Client: Which surface of the target does the binder cover?

Consultant: The target is acetyl-CoA carboxylase from Lacticaseibacillus, possibly just one domain of it. The binder, an 80-residue helical miniprotein, lies across a face of strands and their adjoining loops. All structures and binding outcomes here are computed, not measured.

Client: These are the sequences.

Target: MDKIELSKYSQVIYARAQELFTKHRNTRYWLTVVNERYDQQFNFFFNIVPRGQRHKSIPLHTLERYSLPLLERTVAELRSVLPVTYEFVGFTGMTWPESGRVIQYRREFDE

Starting binder: MYSERQRYYLRMIEAAERDEIPDHERSVLALKFAKFLRDALGFPLSPFALAEALQGVSPKELARLVRRYAPEFLEYLARN

Here is the predicted structure of the unmutated complex.
């Protein structure tokens, strides 16, 4: 395989996240996917917490096609190129339609 | 009375006013408000750029900004 082939959705998310993922040693990075059920969309945020600094949650992209199979494919593609922790908010009690796995519970964040 | 969607965002505004809003909800509120400013008020900036800029204000300041436009923001939420 000469290169990883990403969907247009994954390309946009990855490109924006890549600019922010500078891999500084004293900085925590993770990605959050929010199920906005009242808006019928998924929002992607990139989280950056440098030591001693305020948590920043940068919006990357809104997936306006409200399809859980599409989200599963997009997340799978992103995991192959963006090796950070992924958190899923608003998916309580839901499972991935293709893999059948339970969607990971949202992590609690301290102030 | 408010719709489910309006109540969802009102709860976030109230939590921001009390400085009790989780970071993810603050970000959701900021992004939705930025989209409102673009769509309803004609702000020329991309909602993503505007929402990122709003990361620079405290949760209480974000809530005050949203409250200033609350009738229009709630109407916008009702139409989507």
């Amino acid at each position: 395989m000469d290169k990883i082939e990403l969907s247009k959705y994954s390309q946009v998310i990855y490109a924006r996240a890549q600019e922010l993922f500078t891999k500084h040693r004293n900085t925590r990075y993770w990605l959050t996917v929010v199920n906005e059920r009242y808006d019928q969309q998924f929002n992607f945020f990139f989280n950056i917490v440098p030591r001693g600094q305020r948590h920043k949650s940068i919006p990357l992209h809104t997936l306006e096609r409200y399809s859980l199979p599409l989200l599963e494919r997009t997340v799978a593609e992103l995991r192959s190129v963006l090796p950070v922790t992924y958190e899923f908010v608003g998916f309580t009690g839901m499972t991935w339609p293709e893999s059948g796995r339970v969607i990971q519970y949202r992590r609690e964040f301290d102030e | 009375m408010y719709s489910e969607r309006q109540r969802y965002y009102l709860r976030m505004i109230e939590a921001a006013e009390r400085d009790e809003i989780p970071d993810h909800e603050r970000s959701v509120l900021a992004l939705k408000f930025a989209k409102f400013l673009r769509d309803a008020l004609g702000f020329p900036l991309s909602p993503f750029a505007l929402a990122e800029a709003l990361q620079g204000v405290s949760p209480k300041e974000l809530a005050r900004l949203v409250r200033r436009y609350a009738p229009e923001f709630l109407e916008y939420l009702a139409r989507n």

Each trial is compared with the running best, initially this binder. Does Y8H leave binding intact?

Consultant: Yes, predicted binding is essentially untouched. In the binder's first helix, Tyr8 hydrogen-bonds to the target's Glu36 and rests against its Tyr38. Histidine, another polar ring, does both jobs. With no clear gain, tyrosine stays.

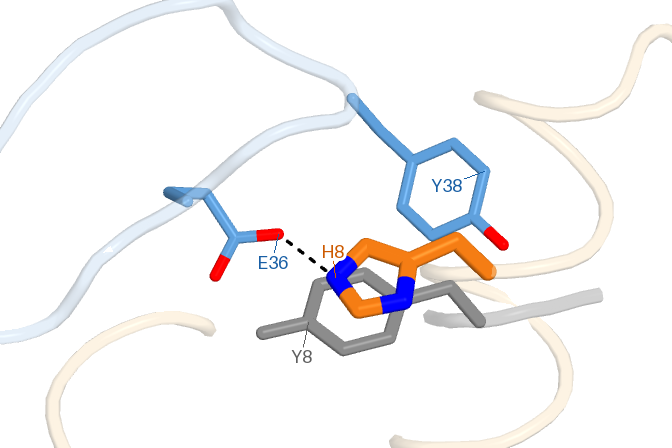
Y8H beside the target's Glu36 and Tyr38, with the old side chain gray, the new one orange and target residues blue. Only one of the repeated predictions is pictured each time, with dashes for its possible hydrogen bonds; the text goes by what most predictions agree on, which may be fewer bonds.

Client: Suppose Y8Q is introduced instead. What happens to binding?

Consultant: It is predicted to weaken. Glutamine still meets the target's Tyr38 but loses the hydrogen bond to Glu36. A rigid ring may hold a donor in place better than a flexible chain does, so Tyr8 remains.

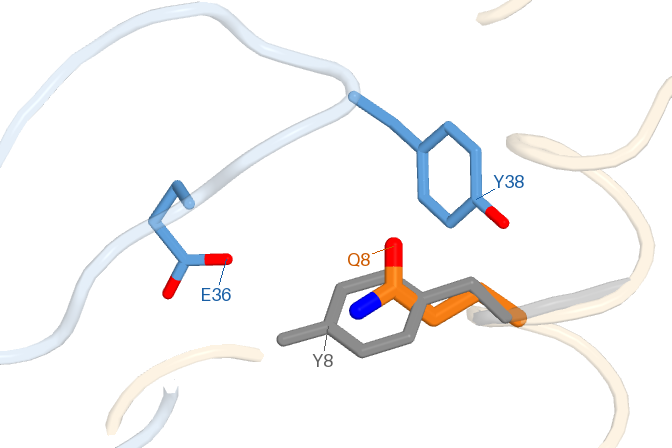
Y8Q with the target's Glu36 and Tyr38.

Client: Is the K32A variant a stronger binder?

Consultant: No, it is modelled as weaker. Lys32, in the binder's second helix, forms a salt bridge with Asp39 in a target loop. Alanine has neither the charge nor the reach, and the binder's Tyr8 also loses its bond to Glu36. Lysine stays.

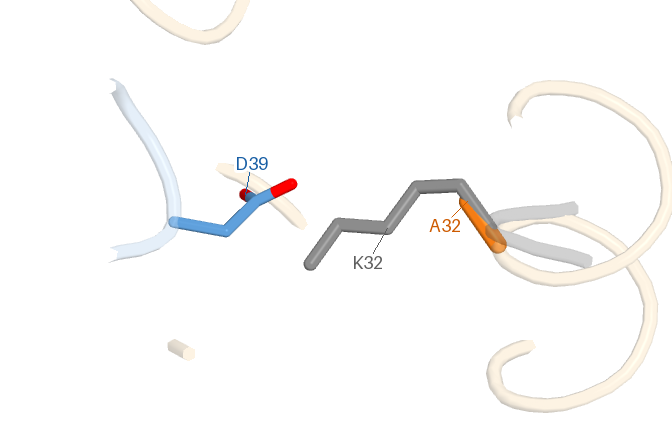
K32A with the target's Asp39.

Client: Which direction does affinity move with Q55H?

Consultant: In the prediction, it stays put. Gln55, in the binder's third helix, lies against the target's Ser57 and makes backbone-mediated hydrogen bonds with Arg54 and Ser57. Histidine gives up those bonds and leans on Lys56 and Ser57, which may compensate. The running best is unchanged.

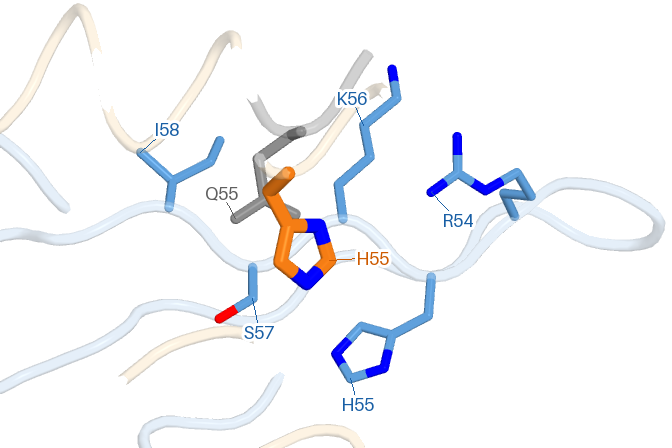
Q55H with the target's stretch from Arg54 to Ile58.

Client: Does S27A weaken binding?

Consultant: No, it strengthens predicted binding. Ser27, in the binder's second helix, sits against the target's Phe45 and hydrogen-bonds to its Ser57. Alanine keeps only the Phe45 contact. A methyl group plausibly suits that aromatic neighbor better than a hydroxyl, and alanine also favors a helix. S27A joins the running best.

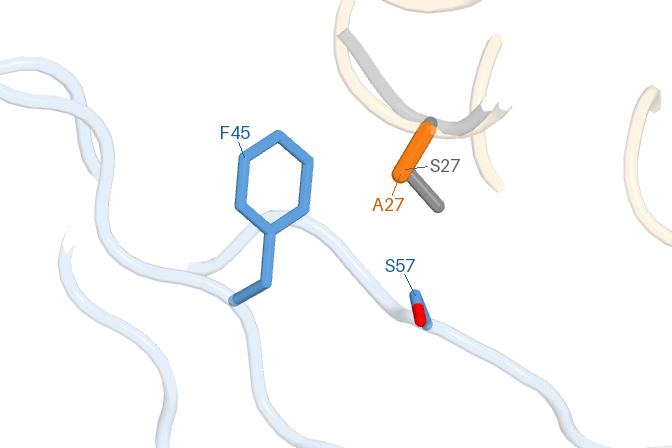
S27A with the target's Phe45 and Ser57.

Client: Is R26V bad news for binding?

Consultant: Yes, the prediction is unfavorable. The binder's Arg26, also in the second helix, sits near the target's Arg54, a potentially repulsive pairing. Valine removes it but makes no lasting contact, while the binder's Tyr8 loses its bond to Glu36 and Ala51 leaves Pro59. Perhaps valine, a poorer helix former, disturbs how the binder sits. Arginine stays.

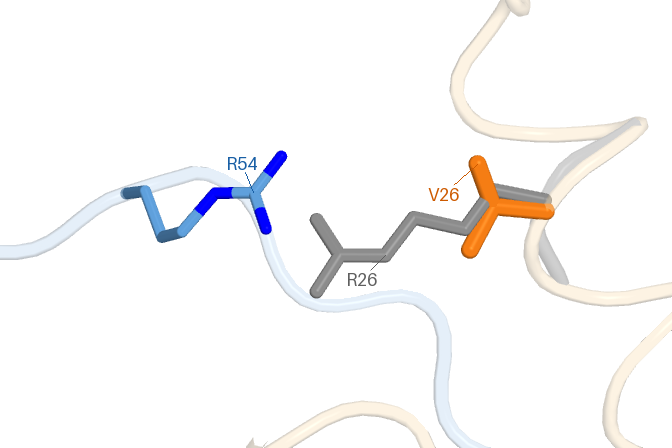
R26V with the target's Arg54.

Client: Does Y9R leave binding intact?

Consultant: No, it badly impairs predicted binding. Tyr9, in the binder's first helix, hydrogen-bonds to the target's Asp39. Arginine forms salt bridges with Glu36 and Asp39, which sounds attractive, but the Tyr8 bond to Glu36 and the Ala51 contact with Pro59 disappear. The binder's Arg11, Met12 and Glu25 now approach the target's tail, from Glu108 to Asp110, suggesting a rearranged interface. The change is dropped.

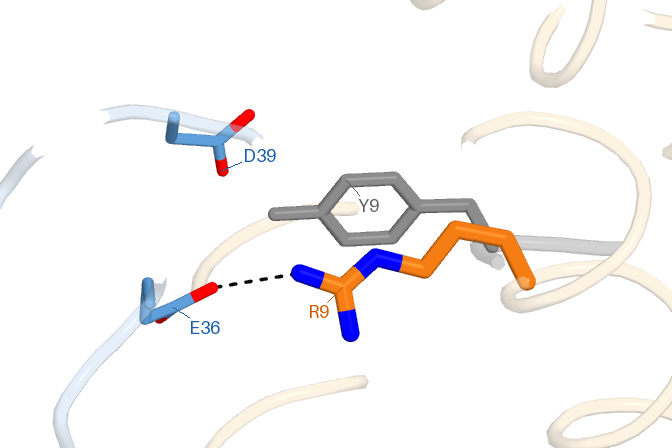
Y9R with the target's Glu36 and Asp39.

Client: What if that position takes a neutral side chain, with Y9N?

Consultant: Binding would probably weaken, going by the prediction. Asparagine seems too short to replace tyrosine's bond to the target's Asp39, and the binder's Tyr8 again loses its bond to Glu36. A new bond from the binder's Arg26 to the backbone of the target's His55 does not make up the loss. Tyr9 stays.

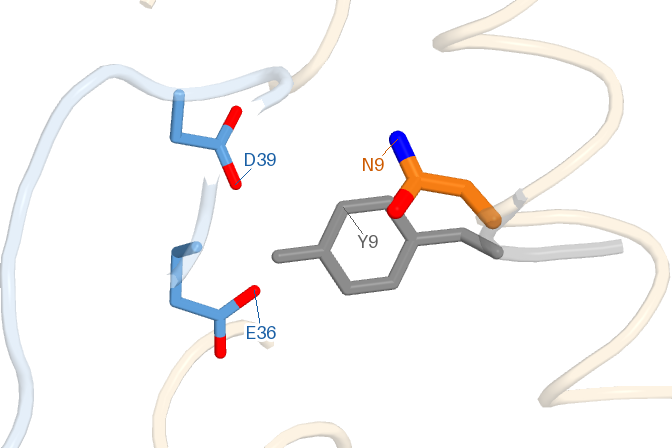
Y9N with the target's Glu36 and Asp39.

Client: Is the Y9E variant a stronger binder?

Consultant: No, it is predicted to be far weaker. Glutamate loses the bond to the target's Asp39 and brings negative charge toward an acidic patch. The binder's Lys32 gains a salt bridge to Glu36, but Tyr8 loses its bond there and Gln55 its packing against Ser57. Since positive, neutral and negative replacements all fare worse, tyrosine's shape and hydroxyl together probably matter, and it stays.

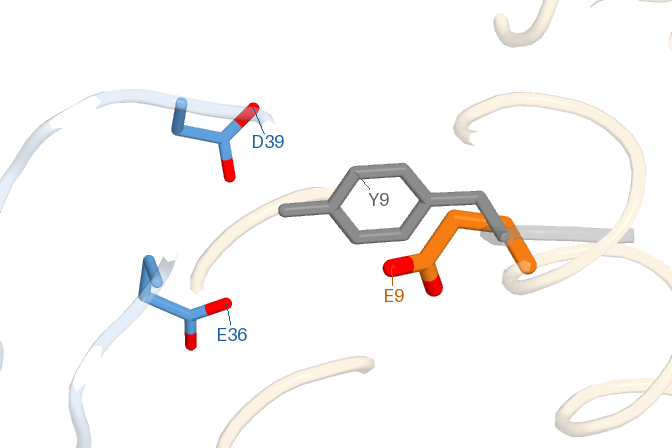
Y9E with the target's Glu36 and Asp39.

Client: Which way does affinity go with F48Q?

Consultant: Computed affinity hardly moves. Phe48, in the binder's third helix, covers the target's Pro59, Leu60 and His61. Glutamine keeps Pro59 and trades the others for Arg16, in a target helix. The site apparently accepts a polar side chain, but the running best keeps phenylalanine.

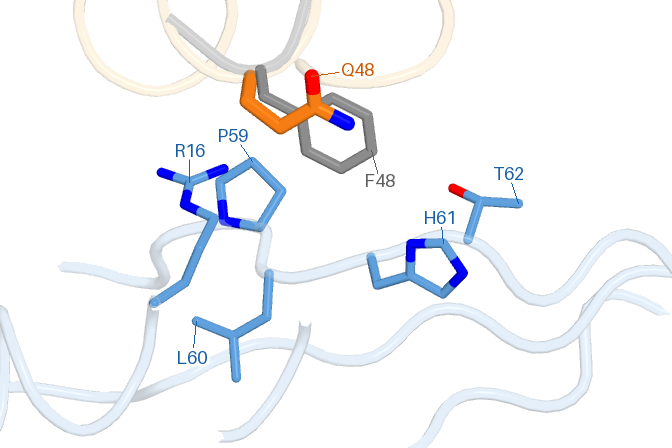
F48Q with the target's Arg16 and Pro59 to Thr62.

Client: Do Y8H and A15K together weaken binding?

Consultant: No, predicted binding looks unaffected. Histidine again preserves tyrosine's contacts with the target's Glu36 and Tyr38. Position 15, in the binder's first helix, has no persistent partner as alanine or lysine, so the added charge seems to contribute little. Neither change is kept.

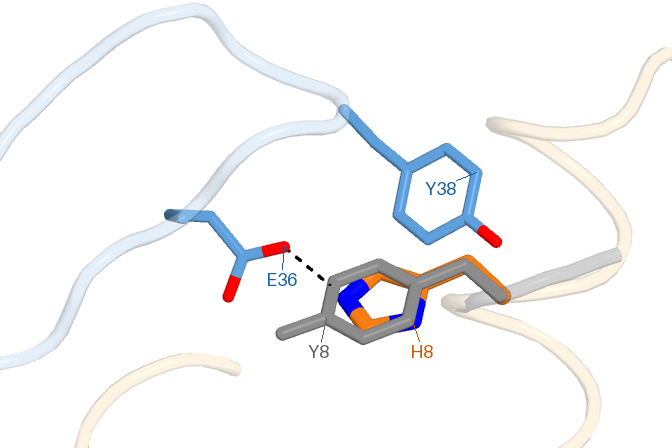
Y8H with the target's Glu36 and Tyr38.

Client: Is F48L with Q55L bad news?

Consultant: Yes, very bad news for predicted binding. The binder's Leu48 keeps the target's Pro59 and Leu60 but loses His61. Its Leu55 still touches Ser57, without glutamine's hydrogen bonds. Earlier polar replacements at each position shed contacts harmlessly, so these losses alone don't explain the drop. Leucine may suit these partly polar surroundings poorly, but neither change can be blamed separately. Both are discarded.

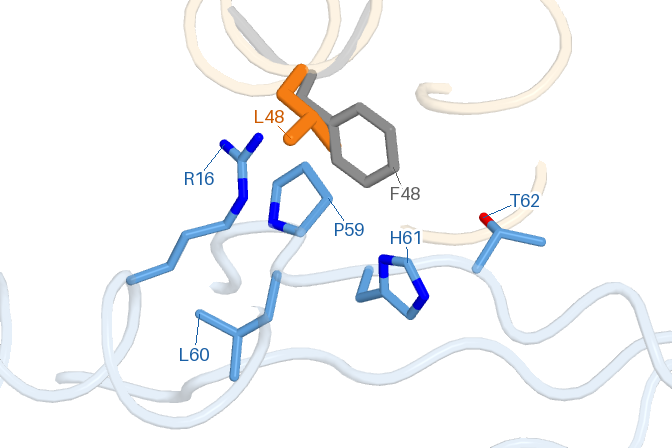
F48L with the target's Arg16 and Pro59 to Thr62.

Client: Does binding survive A27G intact?

Consultant: No, it is predicted to suffer. The binder's Ala27 rests on the target's Phe45, whereas glycine only grazes it and makes a helix more flexible. With serine also behind alanine, a small nonpolar side chain looks like the best fit among those tried. Ala27 stays.

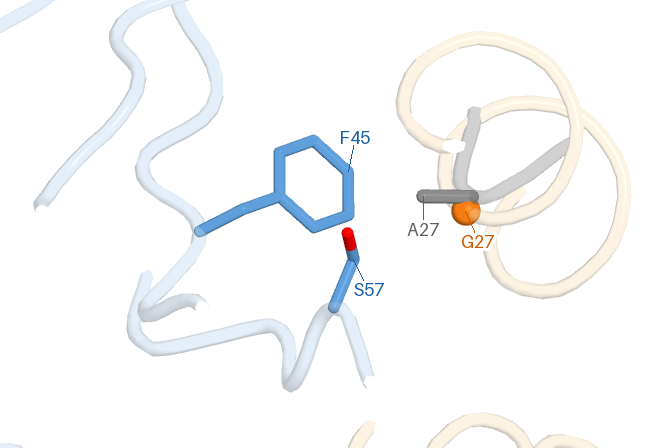
A27G with the target's Phe45 and Ser57.

Client: Suppose R26E and E52R go in together. What happens?

Consultant: Binding is expected to weaken. The binder's Glu26 ends the like-charge pairing with the target's Arg54 but only brushes Lys56. In the third helix, Arg52 lies against Ile58 as glutamate does, though it brings positive charge near the target's Arg16. Binder residues Arg5 and Ala27 gain contacts, while Leu31 leaves Phe45 and Gln55 loses its Arg54 bond and Ser57 packing. Either reversal could be responsible, and neither is kept.

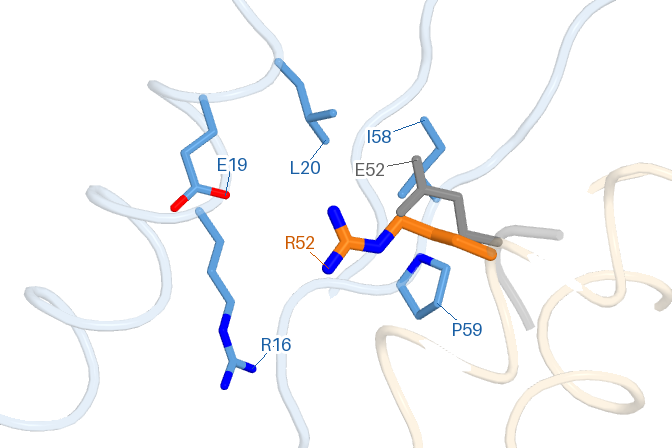
E52R with the target's Arg16, Glu19, Leu20, Ile58 and Pro59.

Client: Does K32R make a stronger binder?

Consultant: No, it is predicted to bind about as well. Arginine preserves lysine's salt bridge with the target's Asp39 and adds a hydrogen bond to Gln41. Set beside the alanine result, this suggests that a long, positive side chain is what counts. Lysine remains.

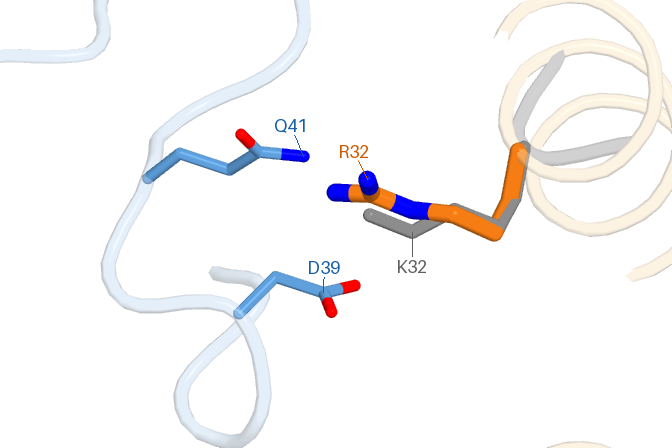
K32R with the target's Asp39 and Gln41.

Client: Where does affinity move with F48Y and E72Q?

Consultant: Upward, in the prediction. The binder's Tyr48 keeps the ring against the target's Pro59, Leu60 and His61 and adds hydrogen bonds to Thr62, including its backbone. The binder's Glu52 gains salt bridges with Arg16 and Lys23, and Gln55 trades its Arg54 bond for contact with Lys56. Position 72, in the fourth helix, has no stable target contact before or after. The new hydroxyl is a plausible cause, but the changes are not tested separately. Both enter the running best.

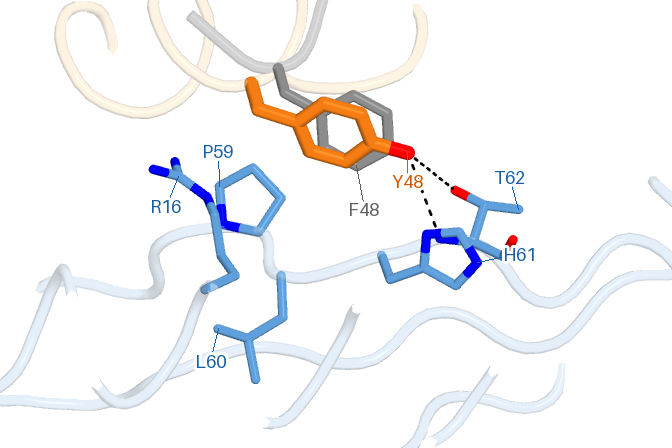
F48Y with the target's Arg16 and Pro59 to Thr62.

Client: Does Q55S weaken binding?

Consultant: No, modelled binding holds steady. The binder's Gln55 lies along the target's Lys56 and Ser57 and bonds to the Ser57 backbone. The shorter serine merely skims those residues and Ile58. As with histidine, glutamine's hydrogen bonding appears dispensable, though the running best retains it.

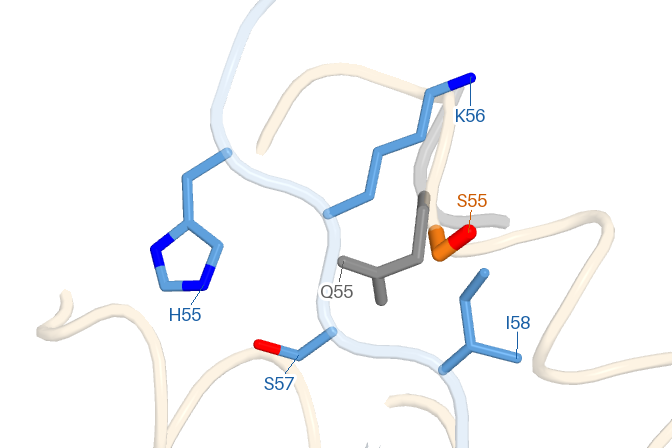
Q55S with the target's His55 to Ile58.

Client: Is A51G bad news for the binder?

Consultant: No, it is good news for predicted binding. Ala51, in the binder's third helix, presses on the target's Pro59, which glycine scarcely reaches. The binder's Tyr48 gains a backbone hydrogen bond to Arg16 and Gln55 gains contact with Ile58. Tyr48 loses its bond to the Thr62 side chain but keeps the one to its backbone. Removing the methyl may let the helix settle more comfortably. A51G is carried forward.

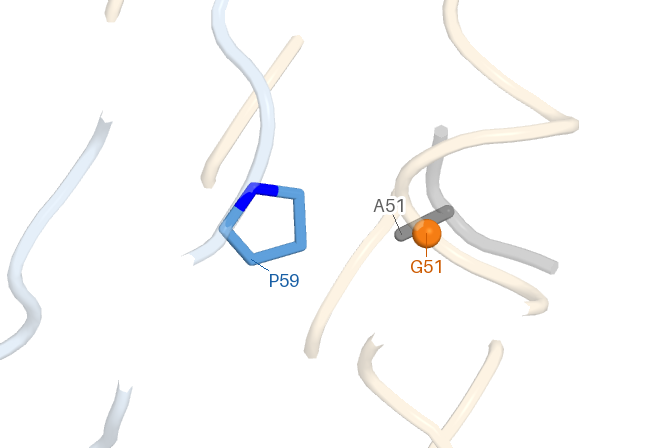
A51G with the target's Pro59.

Client: Does E52D leave binding intact?

Consultant: No, predicted binding falls sharply. The binder's Glu52 forms salt bridges with the target's Arg16 and Lys23 while lying against Ile58. Aspartate keeps the charge and the Ile58 contact but pairs with Lys56 instead, presumably because it is shorter. The binder's Tyr48 loses its Arg16 bond, and Gln55 its packing against Lys56 and Ile58. Tyr8 gains some contact with Glu36, to little avail. Glutamate stays.

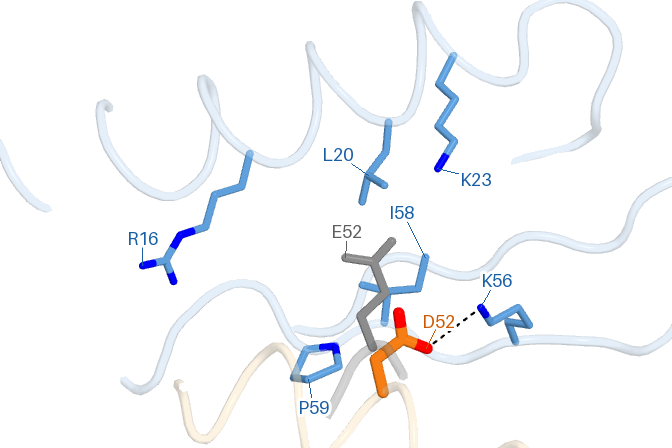
E52D with the target's Arg16, Leu20, Lys23, Lys56, Ile58 and Pro59.

Client: Which design comes out best overall?

Consultant: The one carrying S27A, F48Y, A51G and E72Q. It is predicted to bind far better than the starting design, with a confidently modelled interface.

Final binder: MYSERQRYYLRMIEAAERDEIPDHERAVLALKFAKFLRDALGFPLSPYALGEALQGVSPKELARLVRRYAPQFLEYLARN

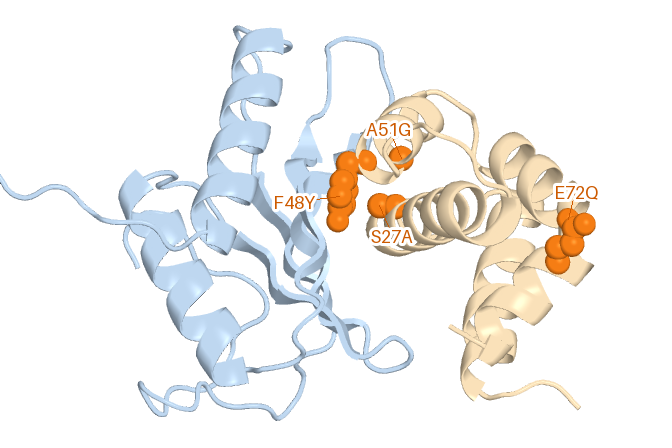
The final complex, with the target pale blue, the binder pale orange and side chains that differ from the start as orange spheres.

Client: So what does this target want from a binder?

Consultant: Around the target's Glu36, Tyr38 and Asp39, the predictions favor a hydrogen-bonding ring at binder position 8, tyrosine at 9, and lysine or arginine at 32. Many of the weaker designs lose the bond between Tyr8 and Glu36, so it seems worth protecting.

Over the target's Phe45, they favor alanine at binder position 27, beside the nonpolar Val28 and Leu31, which are never varied. Near the target's Pro59 to Thr62, they favor glycine at 51 and tyrosine at 48, the latter tested only alongside E72Q. Binder position 52 needs glutamate's length to reach the target's Arg16 and Lys23, while 55 tolerates the polar side chains tried.

They argue against removing the charge at 32, shortening 52, stripping 27 to glycine, or placing leucines at both 48 and 55. Replacing the binder's Arg26 just to relieve a like-charge pairing does not pay in the variants tried. Nor is a new salt bridge enough: at both 9 and 52, one appears while neighboring contacts are lost and predicted binding drops steeply.